# Tuning a nanobody against beta-microseminoprotein

Beta-microseminoprotein is a small, disulfide-rich secreted protein, and the version targeted here comes from turtles (Testudines). The site combines several beta strands with neighboring loops, offering both hydrophobic side chains and exposed backbone.

Target sequence: MGFRSGLKTVHQYFDSQVDFVLLGCVDKNGTLHKFNTEWRTKDCYRCSCTKEHMECCSLVATPTVYDKEKCKRIFHKEICRYTVVEKADPSKHCKVHGWVG

Starting nanobody (VHH): EVQLVESGGGLVQPGGSLRLSCAASGRISSISLMAWYRQAPGKGRELVAGIYKAGTTQYADSVKGRFTISRDNAKNTLYLQMNSLRPEDTAVYYCVALVLSFTDGGYSPKDASNYWGQGTLVTVSS

The two are predicted to dock like this:
């Protein structure tokens, strides 16, 4: 899914000749994750850490093709998933024919 | 776009103490790791201590138990408290900030930017 795109450039910013010795991957919140581990973020990404990079992919597939007159989609953050249910009776699921994500 | 200014170096006797400071300015919210490196005469630069944005610390084995890295987020200042100083601690000490280039898909360390201060000299001599 949602993939890294950051292979544009630059190994050392100001050519200091000293690489940082990192203990792992630092996420956007500043939390350190050990090398060779995987974790799930609160934003519904699955991330992995190696010495070469931190890679994150979205866990969410978003329904886009379904009967929008009779159905609505509901996001369940705890499982990082949508369900598509009848507006008149949300206990009943609708068929989904297409997704993005 | 990060600027770092070190202070606090000087001459001290073995067994003494010093506290180094590093004032950070600019895009400091993007800093993932701040660290102290040092370079002794005739040697390469080596990591002394680091502190990650969320607070995890790391130390070189040679300074564990004697040096403490800390950070005052209100003042955007990094500190290195150096106790029980030894002649082999003599070096120029540099403040360093690492900025990672996050994307939706993560990052590569090779795309990181690092910023260095000009250094402050610590001399430990009787």
């Amino acid at each position: 899914m949602g993939f890294r795109s950051g292979l544009k450039t630059v190994h050392q910013y100001f050519d200091s000749q000293v690489d940082f010795v990192l203990l792992g991957c630092v996420d956007k919140n500043g939390t350190l994750h050990k090398f060779n581990t995987e974790w799930r973020t609160k934003d519904c990404y699955r991330c992995s850490c190696t010495k070469e990079h931190m890679e994150c992919c979205s866990l969410v597939a978003t329904p886009t093709v379904y009967d929008k007159e009779k159905c609505k989609r509901i996001f369940h953050k705890e499982i990082c998933r949508y369900t598509v249910v009848e507006k008149a009776d949300p206990s009943k699921h609708c068929k989904v024919h297409g997704w993005v994500g | 776009e990060v600027q770092l200014v070190e202070s606090g170096g000087g001459l001290v006797q073995p067994g003494g103490s010093l506290r180094l400071s590093c004032a950070a300015s600019g895009r400091i919210s993007s800093i993932s790791l701040m660290a102290w490196y040092r370079q002794a005469p005739g040697k390469g630069r080596e990591l002394v201590a680091g502190i990650y944005k969320a607070g995890t610390t790391q130390y070189a084995d040679s300074v564990k138990g004697r040096f403490t890295i800390s950070r005052d987020n209100a003042k955007n200042t990094l500190y290195l408290q150096m106790n029980s100083l030894r002649p082999e601690d003599t070096a120029v000490y540099y403040c360093v900030a690492l900025v990672l280039s996050f994307t939706d898909g993560g990052y590569s360390p090779k795309d990181a930017s690092n910023y260095w201060g000009q250094g402050t000299l610590v001399t430990v001599s009787s």

Residues are numbered sequentially along each chain, not by an antibody scheme. All structures and outcomes here are computed from predictions of the binding interface, not measured.

At the start, the nanobody's first binding loop, CDR1, touches target F20 and V26, while CDR2 lies against target L23, V26, G30 and L32. The long CDR3 pairs with the backbone of target M54 and C56 and also reaches target Q12 through F14. Every mutation is in the nanobody, and each mutant is compared with the template, meaning the best design so far.

## 1. What does Y52→V + D104→F + G106→T do?

Result: The mutant is computed to be unfavorable, so the starting design remains the template. In CDR2, binder Y52 hydrogen-bonds to the backbone of target L23 and rests against target L23, V26 and L32, while the two CDR3 positions only graze the target. Valine lacks both the ring and the hydroxyl, a plausible cost, but the mutant has no reliable pose to confirm it.

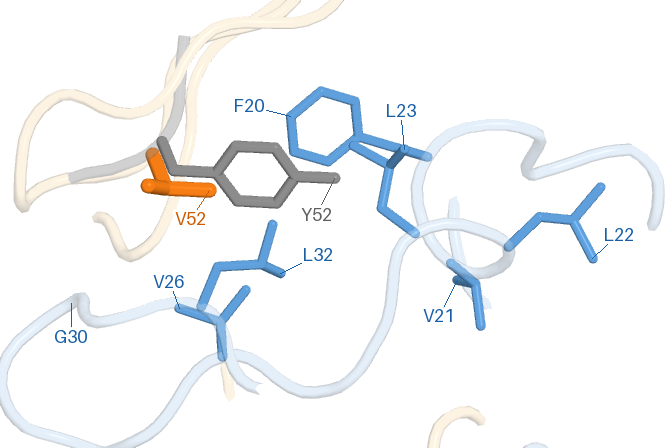
Y52→V near target L23, V26 and L32, with the old side chain gray, the new one orange and target residues blue. Each close-up shows one of several predicted models, with close polar atoms joined by dashes; some don't hold up in repeat predictions, and the text doesn't count them.

## 2. How does F102→M + Y107→A + D111→I fare?

Result: The calculation disfavors this CDR3 set. Binder F102 covers target V26, D27, K28 and M54. Binder Y107 contacts target C25 and M54 and hydrogen-bonds to the backbone of target V26, whereas binder D111 hardly participates. Removing two rings probably hollows out this patch, though the new arrangement is uncertain.

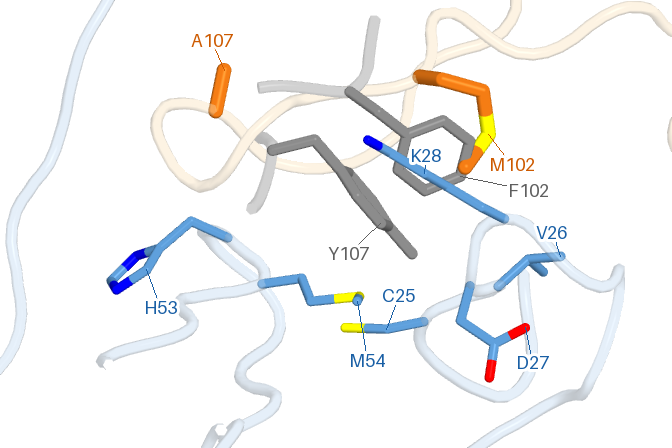
Y107→A and F102→M beside target C25, V26, K28 and M54.

## 3. What happens with Q58→E + T103→W + G105→K?

Result: This combination is computed to be unfavorable. Binder Q58 in CDR2 hydrogen-bonds to the backbone of target V21. In CDR3, G105 pairs with the backbone of target C56, and T103 brushes target K28. Glutamate cannot donate a hydrogen bond as glutamine can, and bulkier residues may distort the loop, but without a dependable pose these remain guesses.

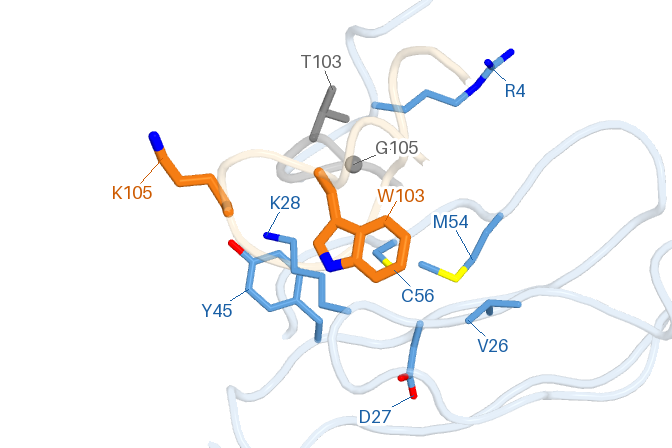
G105→K and T103→W laid onto the template's pose, near target K28, Y45 and C56.

## 4. Where does Q58→V + F102→K + K110→I lead?

Result: It is strongly disfavored by the calculation. Valine cannot make the side-chain hydrogen bond of binder Q58, and lysine puts a charge where the F102 ring met target V26 and M54. Binder K110, in CDR3, has no stable contact to lose. The first two mutations are thus the likelier culprits, although the mutant cannot be placed with confidence.

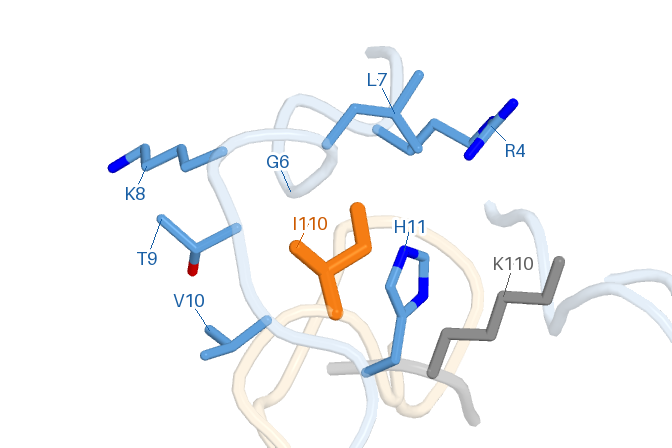
K110→I laid onto the template's pose, with target G6 through H11.

## 5. What does L98→V change?

Result: The mutation is computed to be about neutral, and the template stays. Binder L98 in CDR3 touches target F20 and L22, while the shorter valine makes no consistent contact. The pose shifts, separating binder S32 from target V26 and binder Y37 and R45 from target V18. The contacts do not explain why these losses cost so little.

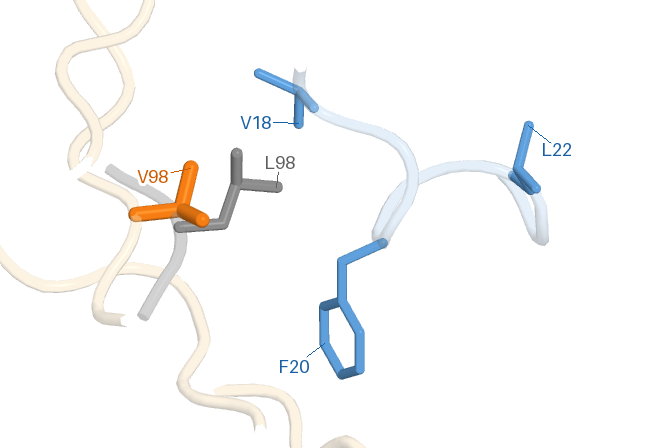
L98→V near target V18, F20 and L22.

## 6. How does K53→D + Y107→M + N114→F compare?

Result: The calculation disfavors it. The mutations reverse the charge of CDR2's K53 beside target G30, remove the Y107 ring from target C25 and M54, and replace the CDR3 amide that hydrogen-bonds to target Q12. No trustworthy pose emerges, and any of the three could be responsible.

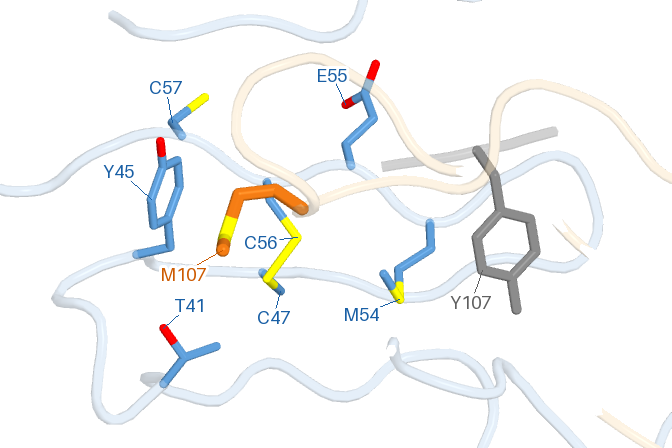
Y107→M laid onto the template's pose, near target Y45, M54 and C56.

## 7. What comes of L33→Y + F102→Y + N114→V?

Result: This mutant is computed to be favorable and becomes the template. Binder Y102 keeps phenylalanine's four target neighbors and adds hydrogen bonds to the backbone of target V26 and D27. As the pose shifts, CDR1 position 33 trades target F20 for L22. Binder V114 still touches target F14, but asparagine's contacts with target Q12 and F20 are gone. The new hydroxyl at 102 is an appealing explanation, though its effect is not isolated here.

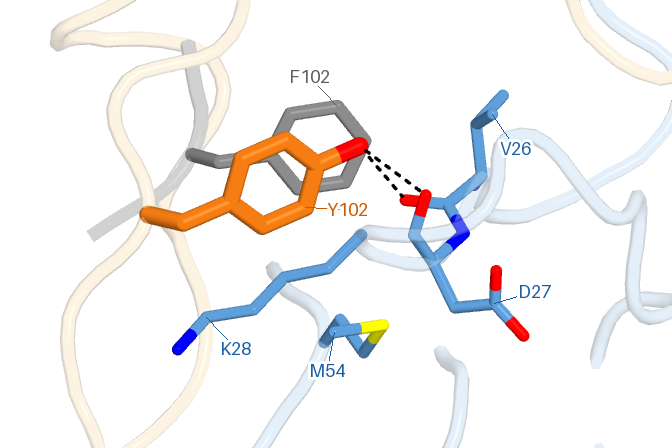
F102→Y against target V26, D27, K28 and M54.

## 8. What is the effect of Y33→H + G106→A + V114→I?

Result: The set is computed to be strongly unfavorable. In the template, binder Y33 meets target L22, binder V114 meets target F14, and binder G106 skims target M54 and C56. Histidine is smaller and more polar than tyrosine, and alanine may restrict a bend that glycine allows. With no reliable pose, the size of the penalty goes unexplained.

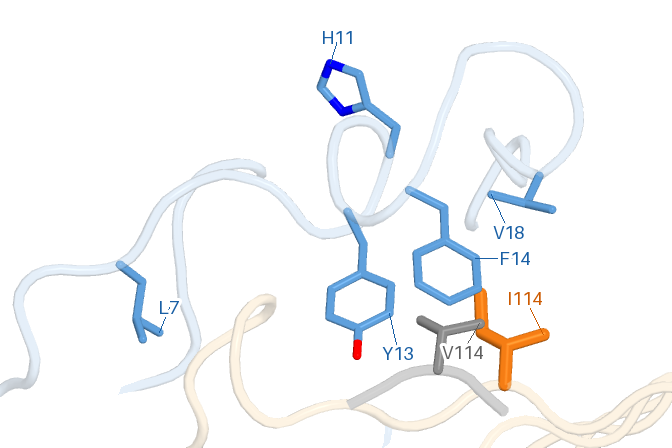
V114→I near target H11, Y13 and F14.

## 9. What does P109→L do?

Result: The calculation favors this CDR3 mutation, and it is carried forward. Proline sits against target E52 and H53, whereas leucine reaches target L22 and forms a backbone hydrogen bond with target E52. Proline has no backbone NH, so replacing it plausibly lets the loop pair further along the target. The pose shifts too, at the cost of binder A54's hydrogen bond to target G30 and binder L100's contact with target V26.

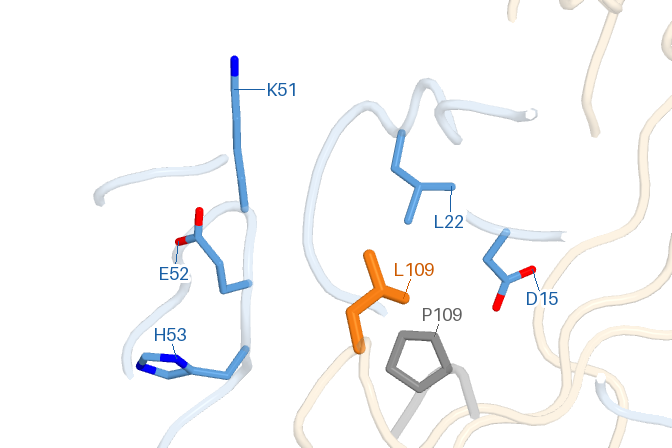
P109→L with target L22, E52 and H53.

## 10. How does V114→E fare?

Result: The calculation finds little difference, so valine stays. Both side chains touch target F20 in the current pose, and glutamate adds a hydrogen bond to target S16. That bond may be offset by the cost of bringing a charge against a hydrophobic surface.

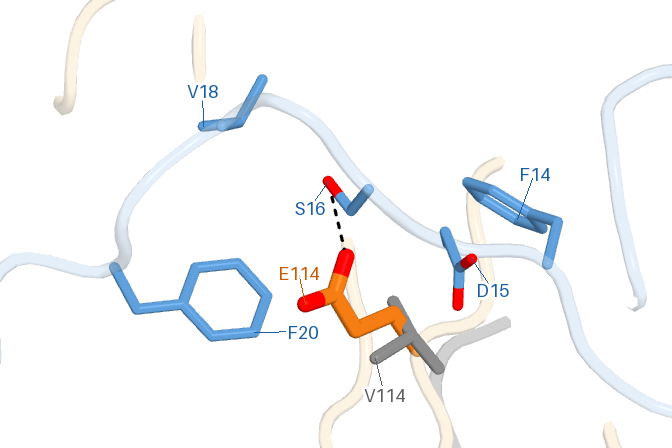
V114→E near target F14, S16 and F20.

## 11. What happens with Y102→D + G105→D + Y115→M?

Result: These CDR3 mutations are strongly disfavored by the calculation. Aspartate at 102 replaces a broad, hydrogen-bonding ring with a short, charged group. Binder G105, paired with the backbone of target C56, also gains a charge, and binder Y115 loses the ring that touches target H11. The mutant's pose is unresolved, and the blame cannot be divided.

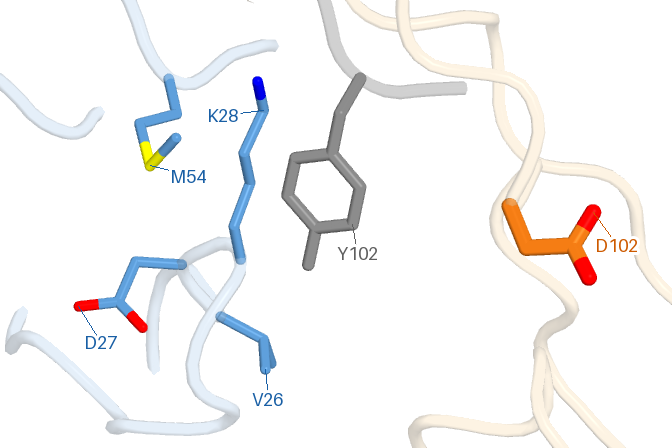
Y102→D laid onto the template's pose, beside target V26, D27, K28 and M54.

## 12. What does Y102→K do alone?

Result: It is computed to be strongly unfavorable. Tyrosine spreads across target V26, D27, K28 and M54 while bonding to the backbone, and with lysine no convincing pose is found. Even with the acidic target D27 nearby, a positive charge appears to be a poor substitute for that ring.

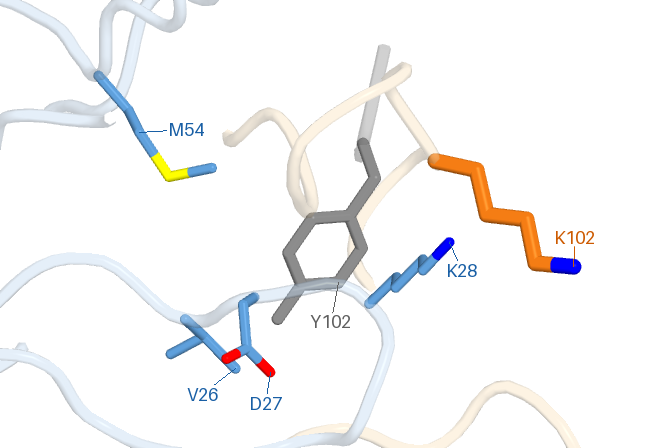
Y102→K with target V26, D27, K28 and M54.

## 13. Where does T57→I + L109→I + S113→I lead?

Result: The trio is favored by the calculation and forms the new template. Binder I109 keeps the backbone bond to target E52 and now leans on target F14 and E52 instead of L22. Also in CDR3, I113 meets target H11 and Y13, where serine had no lasting contact. In CDR2, T57 only grazed target L23, and I57 has no regular partner.

Elsewhere, the binder's framework L4 gains a backbone hydrogen bond to target T9, binder A54 regains its bond to target G30, and binder L98 touches target L22. Added hydrophobic contact along CDR3 probably helps, but no single mutation can be credited.

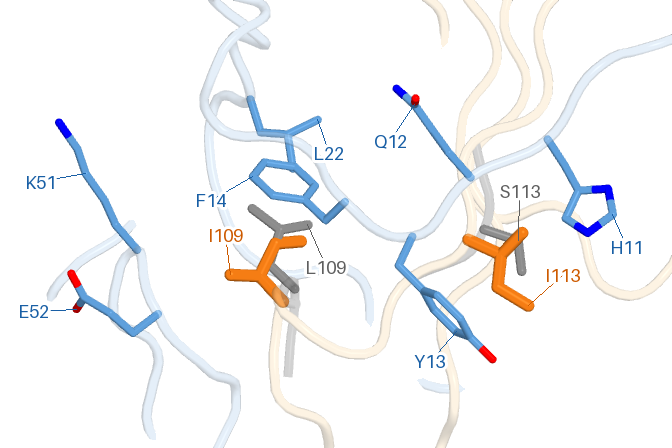
L109→I and S113→I near target H11, Y13, F14 and E52.

## 14. What is the effect of Y52→F?

Result: Removing this one hydroxyl is computed to be strongly unfavorable. Phenylalanine still touches target V26 and L32 but loses both the hydrogen bond and the packing with target L23. Distant contacts go too: binder A112's backbone bond to target F14, binder I113 against target H11, and binder Y115 against target T9. The hydroxyl seems to help position the whole nanobody.

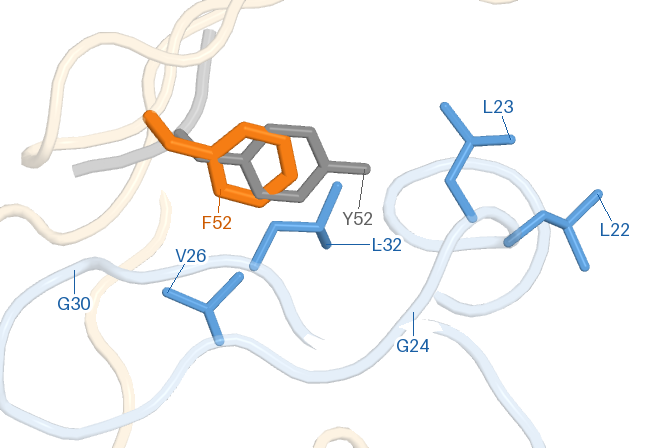
Y52→F beside target L23, V26 and L32.

## 15. How does T56→R compare?

Result: The calculation strongly disfavors it. In CDR2, threonine rests on target L32, while arginine gives up that contact and only brushes target D15. A long, charged side chain may fit poorly against the leucine, and so different a neighbor suggests that the nanobody has moved.

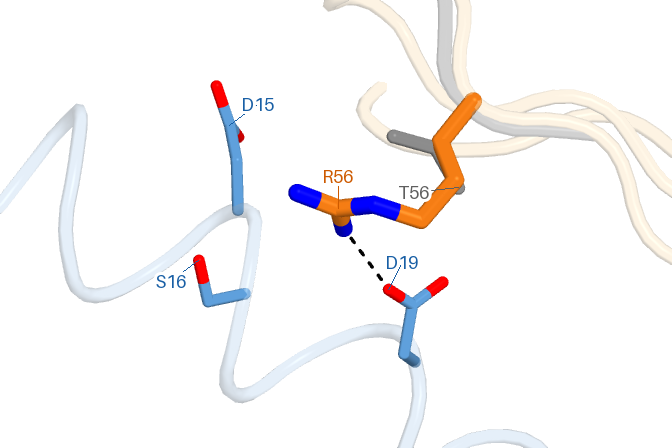
T56→R with the old binder laid onto the new pose, near target D15, S16 and D19.

## 16. What does Y102→S change?

Result: Serine is computed to be unfavorable. Of tyrosine's four target neighbors it keeps only K28, and both hydrogen bonds disappear. Other contacts rearrange, with target F20 losing binder Y33 and gaining binder W116, for example. A hydroxyl apparently does little here without a ring to carry it to the target backbone.

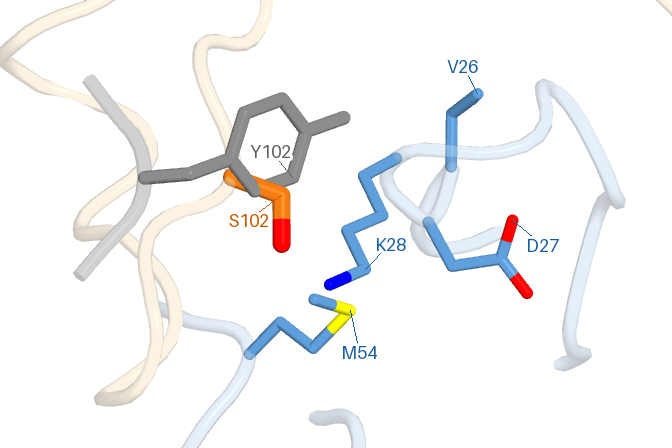
Y102→S near target V26, D27, K28 and M54.

## 17. What comes of A54→L + Y102→M + D104→E?

Result: The mutant is computed to be roughly neutral and is not kept. Binder L54 touches target G30 without alanine's backbone bond. Binder M102 loses tyrosine's hydrogen bonds but still covers target D27, K28 and M54, and the longer E104 gains a hydrogen bond to target Y45. Gains and losses may cancel, with methionine's nonpolar bulk partly standing in for the ring.

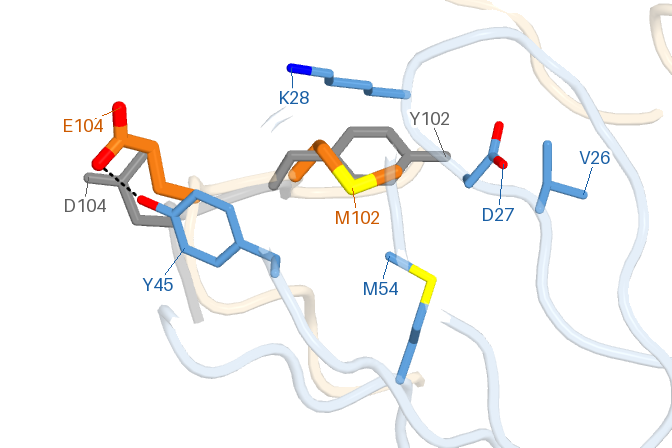
Y102→M and D104→E with target D27, K28, Y45 and M54.

## 18. How does A54→Y + Q58→Y + V114→M fare?

Result: It is disfavored by the calculation. Binder Y54 adds contact with target N29, Y58 adds target L22, and M114 retains target F14 and F20. However, two backbone hydrogen bonds vanish, from binder 54 to target G30 and from binder 114 to target Q12, as does binder L4's bond to target T9. The larger side chains may gain surface at the expense of close backbone pairing.

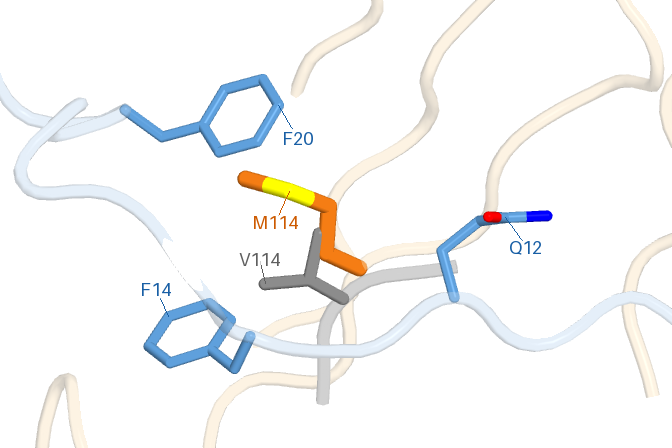
V114→M near target Q12, F14 and F20.

## What does this target want from a binder?

The best design is mutant 13, carrying L33→Y + T57→I + F102→Y + P109→I + S113→I + N114→V. The calculation strongly favors it over the start, and its interface is predicted with moderate confidence.

Final sequence: EVQLVESGGGLVQPGGSLRLSCAASGRISSISYMAWYRQAPGKGRELVAGIYKAGTIQYADSVKGRFTISRDNAKNTLYLQMNSLRPEDTAVYYCVALVLSYTDGGYSIKDAIVYWGQGTLVTVSS

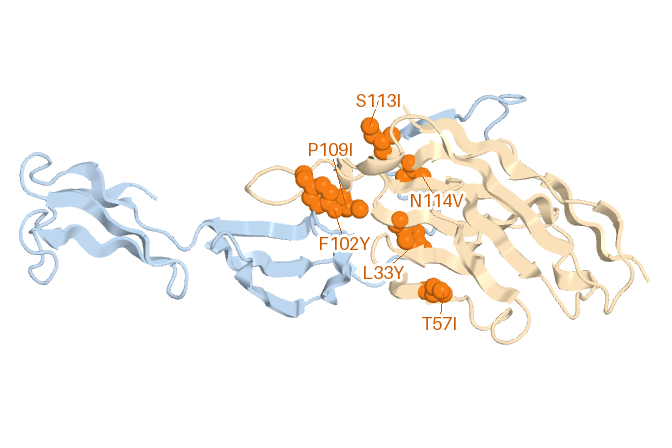
The final complex, with the target pale blue, the nanobody pale orange and side chains that differ from the start as orange spheres.

The predictions favor tyrosines at binder positions 52 and 102, each combining ring packing with hydrogen bonding to the target backbone. At 52, even phenylalanine falls far short. At 102, a large, uncharged side chain seems to matter: lysine and serine are each disfavored, while methionine is tolerated in one of two combinations.

They also favor extensive backbone pairing. Binder 105, 107 and 109 pair with target C56, M54 and E52, and binder 112, 114 and 116 with target F14, Q12 and V10. Leucine or isoleucine appears to suit 109 better than proline. Around this pairing, binder Y33, L98 and V114 cover the hydrophobic patch of target F14, F20 and L22, although valine at 98 and glutamate at 114 make little difference in earlier templates. Support for binder Y33, Y107, I113 and the glycines at 105 and 106 comes only from combined mutations.

The calculations argue most clearly against removing the hydroxyl at binder 52, putting a charged or small residue at 102, or replacing the compact threonine at 56 with arginine. More tentatively, they disfavor extra bulk that comes at the price of backbone hydrogen bonds.